# Fitting a nanobody to a DksA/TraR zinc finger protein

A lone tryptophan sits in a loop of our target, a DksA/TraR C4-type zinc finger domain-containing protein from Actinomycetota. Around it, helices and loops present a mix of hydrophobic and charged side chains.

Target sequence: MLDEATLSRLRSALEEQRENLRKEISEHGADPDSDEVQLDIERGFSDSAHSTAERSRLLSVVRALRSNLRDVERALAKIQLGTYGTCESCGRPISVERLEAIPWALLCIDCKRKGMAR

Starting nanobody: QVQLVESGGGLVQAGGSLRLSCAASGFTSSNDGYAWFRRAPGKEREFVAYIINSGGLTEYTDSVKGRFTISRDHAKNTVSLQMNSLRPEDTAVYYCAKQLYPSDYNFDYWGQGTRVTVSA

All structures and binding effects here are predicted by computer, and none is measured in a laboratory. Each variant modifies the working design, meaning the best so far, beginning with a nanobody that has no reliable pose on the target. Numbering runs sequentially along each chain, and residues are the nanobody's unless marked as the target's.

## Y105R and F107Y

With Y105R and F107Y, predicted binding increases. A pose emerges in which CDR3's R105 forms a salt bridge with target D71, while Y107 rests against target M116. Either could help, and both enter the working design.

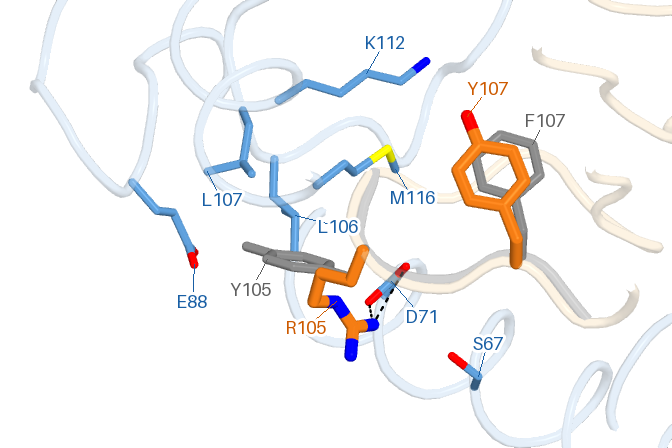
Y105R and F107Y near target D71 and M116, with old side chains gray, new ones orange and target residues blue. Dashes in these pictures mark polar contacts in a single prediction; the text counts only contacts that most of the models share.

## G33A and R105Y

What G33A and R105Y do to modelled binding is improve it greatly. The restored tyrosine trades the salt bridge for packing on target L107, a plausible partner for an aromatic ring. Position 33, in CDR1, makes no stable contact either way, though alanine may stiffen the backbone. Their effects cannot be separated, and both are kept.

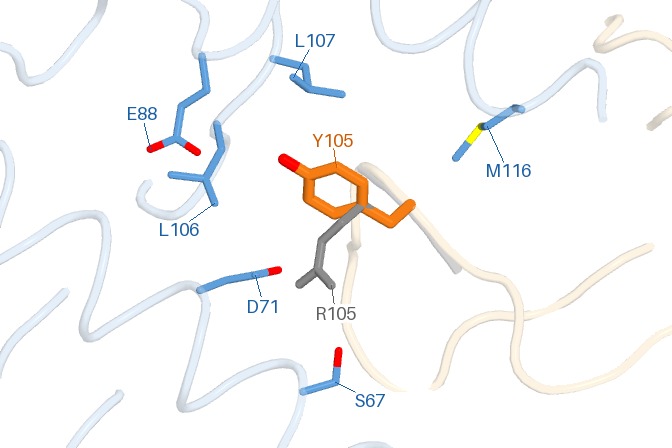
R105Y beside target D71, L106 and L107.

## Y101Q and D108I

Y101Q with D108I is expected to bind far more loosely than the working design. In CDR3, Y101 lies against target L21, L65 and N68 and hydrogen-bonds to target E24. Glutamine hydrogen-bonds to target N68 but misses target L21 and E24. Position 108 goes from grazing target A64 to packing on target M116, and the pose shifts, shedding CDR2 contacts.

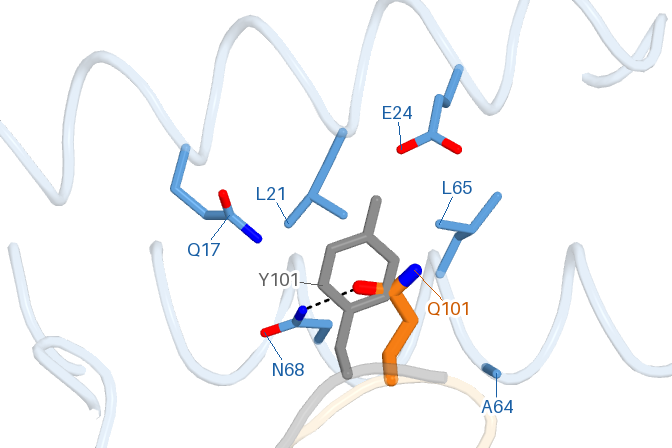
Y101Q among target L21, E24, L65 and N68.

## L100V and P102L

Introduce L100V and P102L and you get a steep decline in predicted binding, with no dependable pose. In the working design, L100 covers target V61 and A64, while P102 nestles against target I102 and W104. Shorter reach at one position and lost rigidity at the other could both unsettle CDR3.

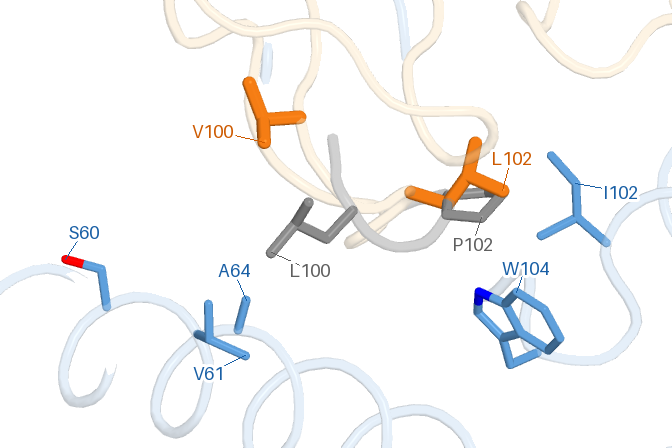
L100V and P102L with target V61, A64, I102 and W104.

## G56S and Y105R

For G56S and Y105R, computed binding decreases. S56, in CDR2, only brushes target E97 and A101. Arginine regains its salt bridge to target D71 at the expense of packing on target L107, again suggesting that the ring is worth more here than the charge.

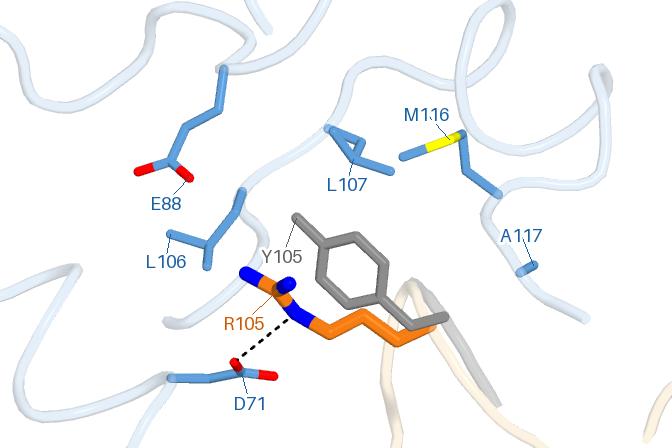
Y105R near target D71 and L107.

## I52S and D108E

The predicted effect of I52S and D108E is to reduce binding sharply. In CDR2, I52 packs against target A101 and I102, contacts that the small, polar serine loses. Glutamate at 108 skims target A64 just as aspartate does, so the lost packing is the likelier cause.

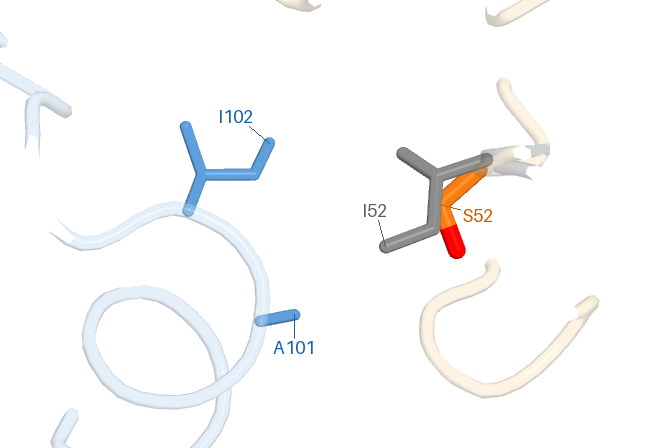
I52S opposite target A101 and I102.

## P102V and Y107F

P102V with Y107F is modelled as much looser. Valine preserves proline's packing and the backbone hydrogen bond to target W104, and phenylalanine still meets target M116. These contacts do not explain the drop. Loop shape may matter, since Y105 moves from target L107 to target D71.

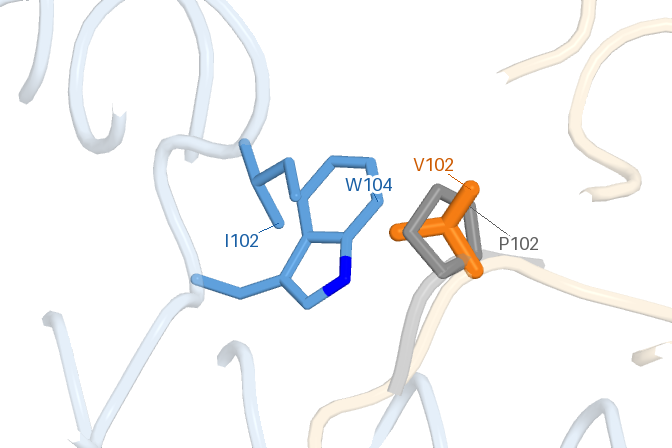
P102V beside target I102 and W104.

## E59Y and Y101F

Make E59Y and Y101F, and predicted binding falls a long way. Tyrosine at CDR2 position 59 still touches target I109 but forfeits salt bridges to target R98 and K112. F101 retains the ring's packing without the hydroxyl that bonds to target E24. New contacts elsewhere apparently cannot offset these polar losses.

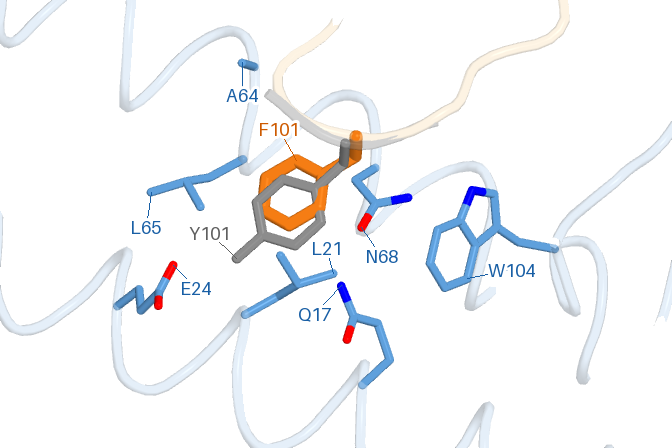
Y101F with target L21, E24, L65 and N68.

## N31M and Y107V

With N31M and Y107V, computed binding is essentially unchanged. Methionine in CDR1 turns a glancing contact with target W104 into packing, and valine still reaches target M116. Position 107 may not need a ring, though opposing effects could cancel. Neither substitution is kept.

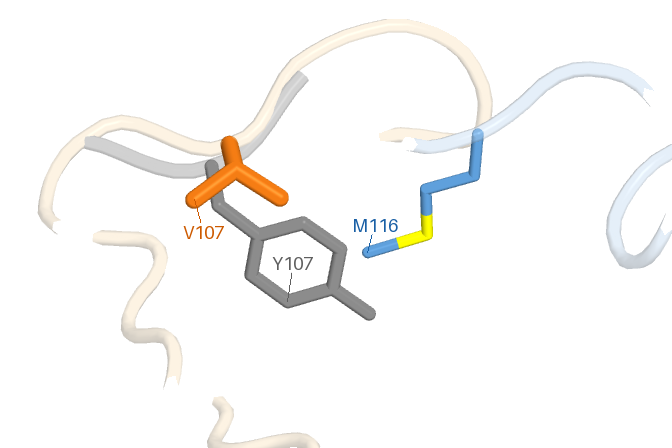
Y107V next to target M116.

## L100D and Y101H

What L100D and Y101H do is weaken predicted binding severely, leaving no trustworthy pose. Aspartate brings a charge to the position facing nonpolar target V61 and A64, probably a poor match. Histidine is shorter than tyrosine and may struggle to reproduce its contacts.

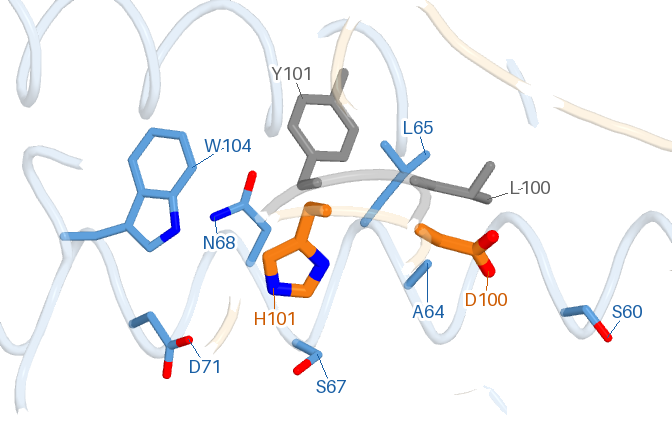
L100D and Y101H near target A64, L65 and N68.

## Y50E and S103Y

Y50E with S103Y is predicted to be far weaker, and its placement is uncertain. CDR2 loses the ring that leans on target K112. Meanwhile, a bulky tyrosine replaces a CDR3 serine that only grazes target D71 and M116, possibly crowding the interface.

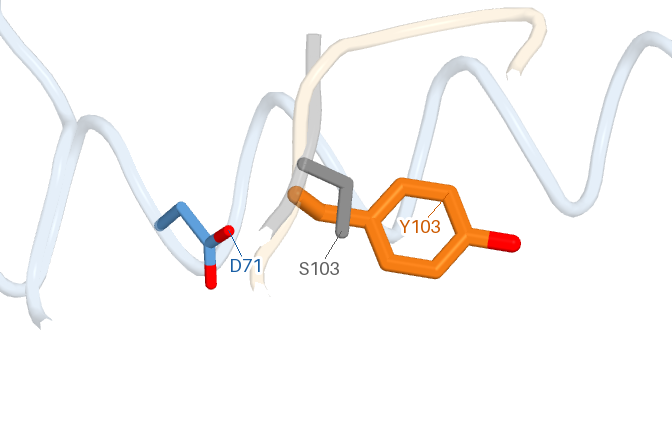
S103Y beside target D71.

## E59W and Y101H

Introduce E59W and Y101H, and modelled binding drops heavily, again without a clear pose. Tryptophan cannot replace glutamate's salt bridges to target R98 and K112, and histidine lacks the hydroxyl that reaches target E24. Either loss could be responsible.

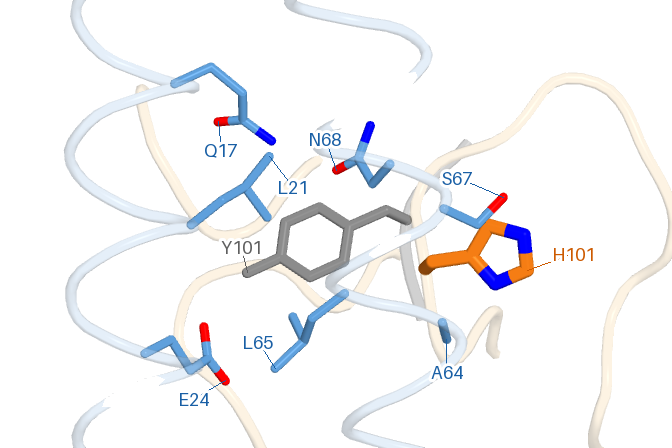
Y101H among target L21, E24 and L65.

## I52S and S103R

For I52S and S103R, the prediction is a large decrease in binding. Serine again loses hold of target A101 and I102. Arginine at 103 makes only slight contact with target A64, S67 and K112, and forms no salt bridge to compensate.

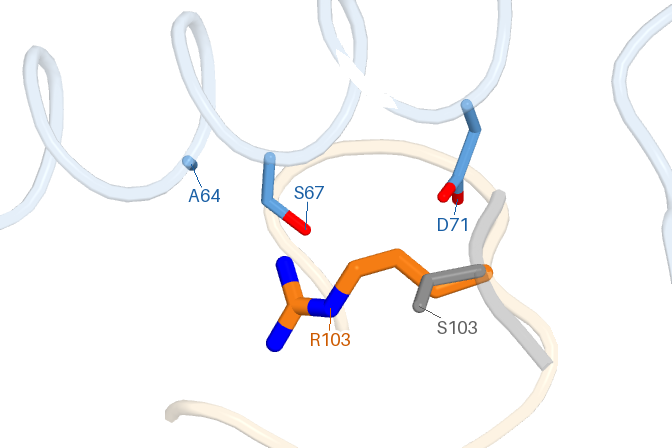
S103R near target A64, S67 and D71.

## S29T and I52T

The computed effect of S29T and I52T is to improve binding. Position 29, in CDR1, has no lasting target contact before or after. T52 keeps the packing on target I102, perhaps because threonine, unlike serine, is branched and carries a methyl group. Elsewhere, Y105 gains target M116 and R118, and Y109 hydrogen-bonds to target S60. Both substitutions join the working design.

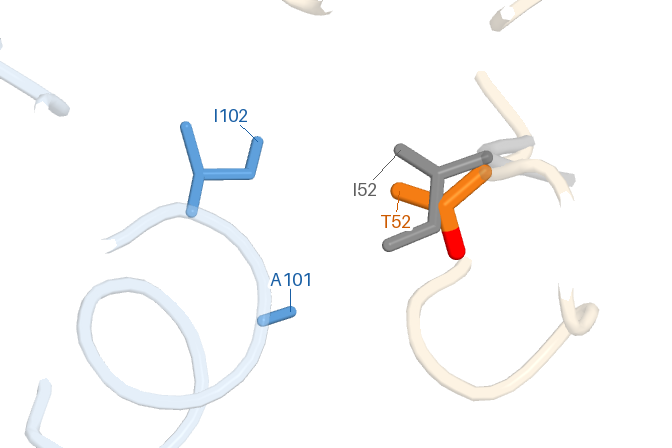
I52T opposite target A101 and I102.

## Y105H and N106G

Y105H with N106G is expected to bind more loosely than this new working design. Y105 now spreads across target L106, L107, M116, A117 and R118, a broad contact that histidine exchanges for a hydrogen bond to target D71. Glycine gives up a faint touch on target S67 and may make CDR3 floppier.

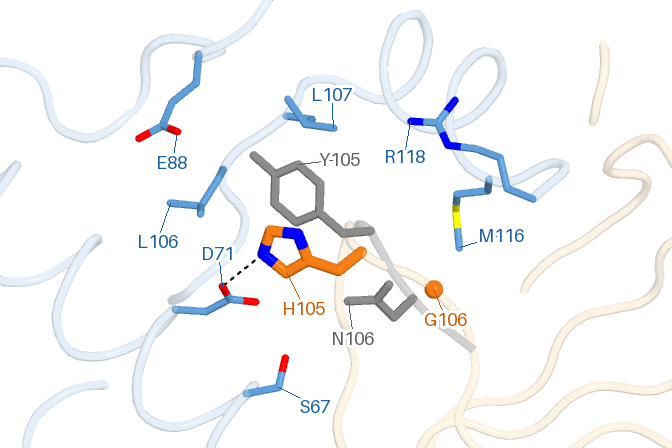
Y105H and N106G with target S67, D71, L107 and M116.

## P102W and D104Y

Bring in P102W and D104Y and you get much poorer predicted binding, with no settled pose. D104 normally forms a salt bridge with target R98 and hydrogen-bonds to the backbone of target L106 and L107. Tyrosine seems ill suited to that job, and tryptophan may be too large for proline's place.

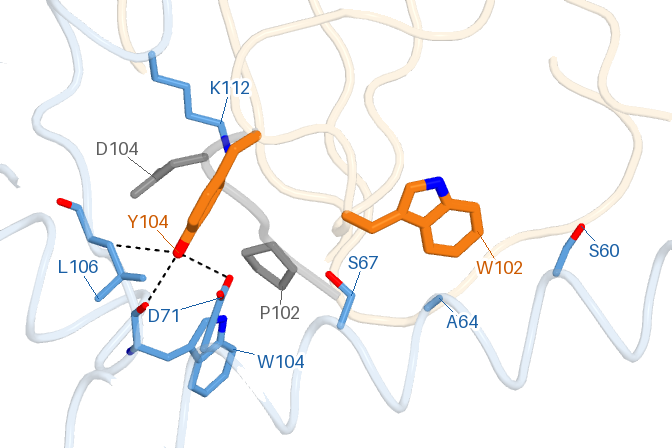
P102W and D104Y near target W104, L106 and K112.

## S103T and Y109I

With S103T and Y109I, modelled binding decreases markedly. Isoleucine, at the end of CDR3, cannot make tyrosine's hydrogen bond to target S60. Threonine adds only light contacts with target S67 and K112, while Y105 slips off target M116. Both the missing bond and a nudged loop may contribute.

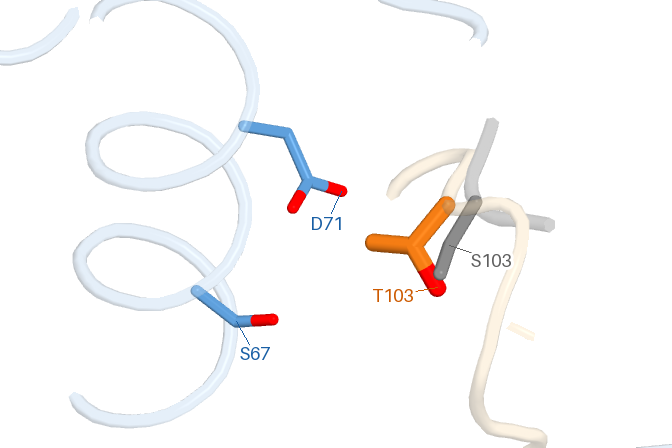
S103T beside target S67 and D71.

## The resulting design

The best design overall comes from the S29T and I52T variant, which also carries G33A and F107Y. It has a confidently modelled interface and is predicted to bind far better than the starting nanobody.

Final sequence: QVQLVESGGGLVQAGGSLRLSCAASGFTTSNDAYAWFRRAPGKEREFVAYITNSGGLTEYTDSVKGRFTISRDHAKNTVSLQMNSLRPEDTAVYYCAKQLYPSDYNYDYWGQGTRVTVSA

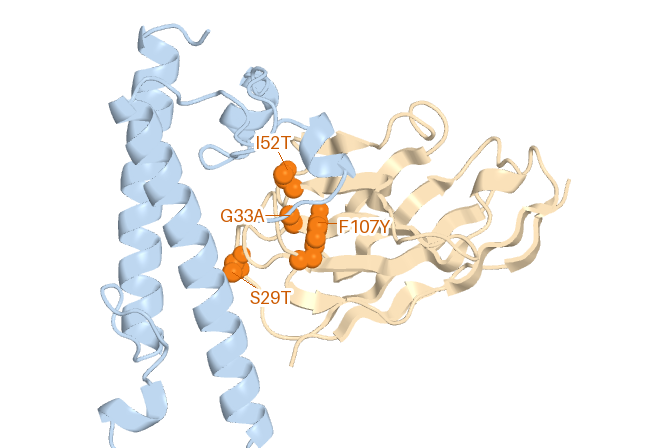
The final complex, with the target pale blue, the nanobody pale orange and side chains that differ from the start as orange spheres.

## What this target wants

Because substitutions come in pairs, preferences at single positions are inferences. In CDR3, the predictions favor hydrophobic L100 against target V61 and A64, Y101 with both its ring and its hydroxyl, and compact, rigid P102 against target I102 and W104. They also favor acidic D104 near target R98, aromatic Y105 around target L107, and a hydrogen bond from Y109 to target S60.

In CDR2, they favor acidic E59 for target R98 and K112, a ring at 50, and a branched side chain at 52 that reaches target I102. L57 adds packing nearby, and framework F47, Y60 and D62 engage target R113.

The predictions disfavor variants with serine at 52, a charged or shorter residue at 100, replacements for Y101 or P102, or larger residues at 103. They also disfavor trading Y105's packing for a polar bond to target D71.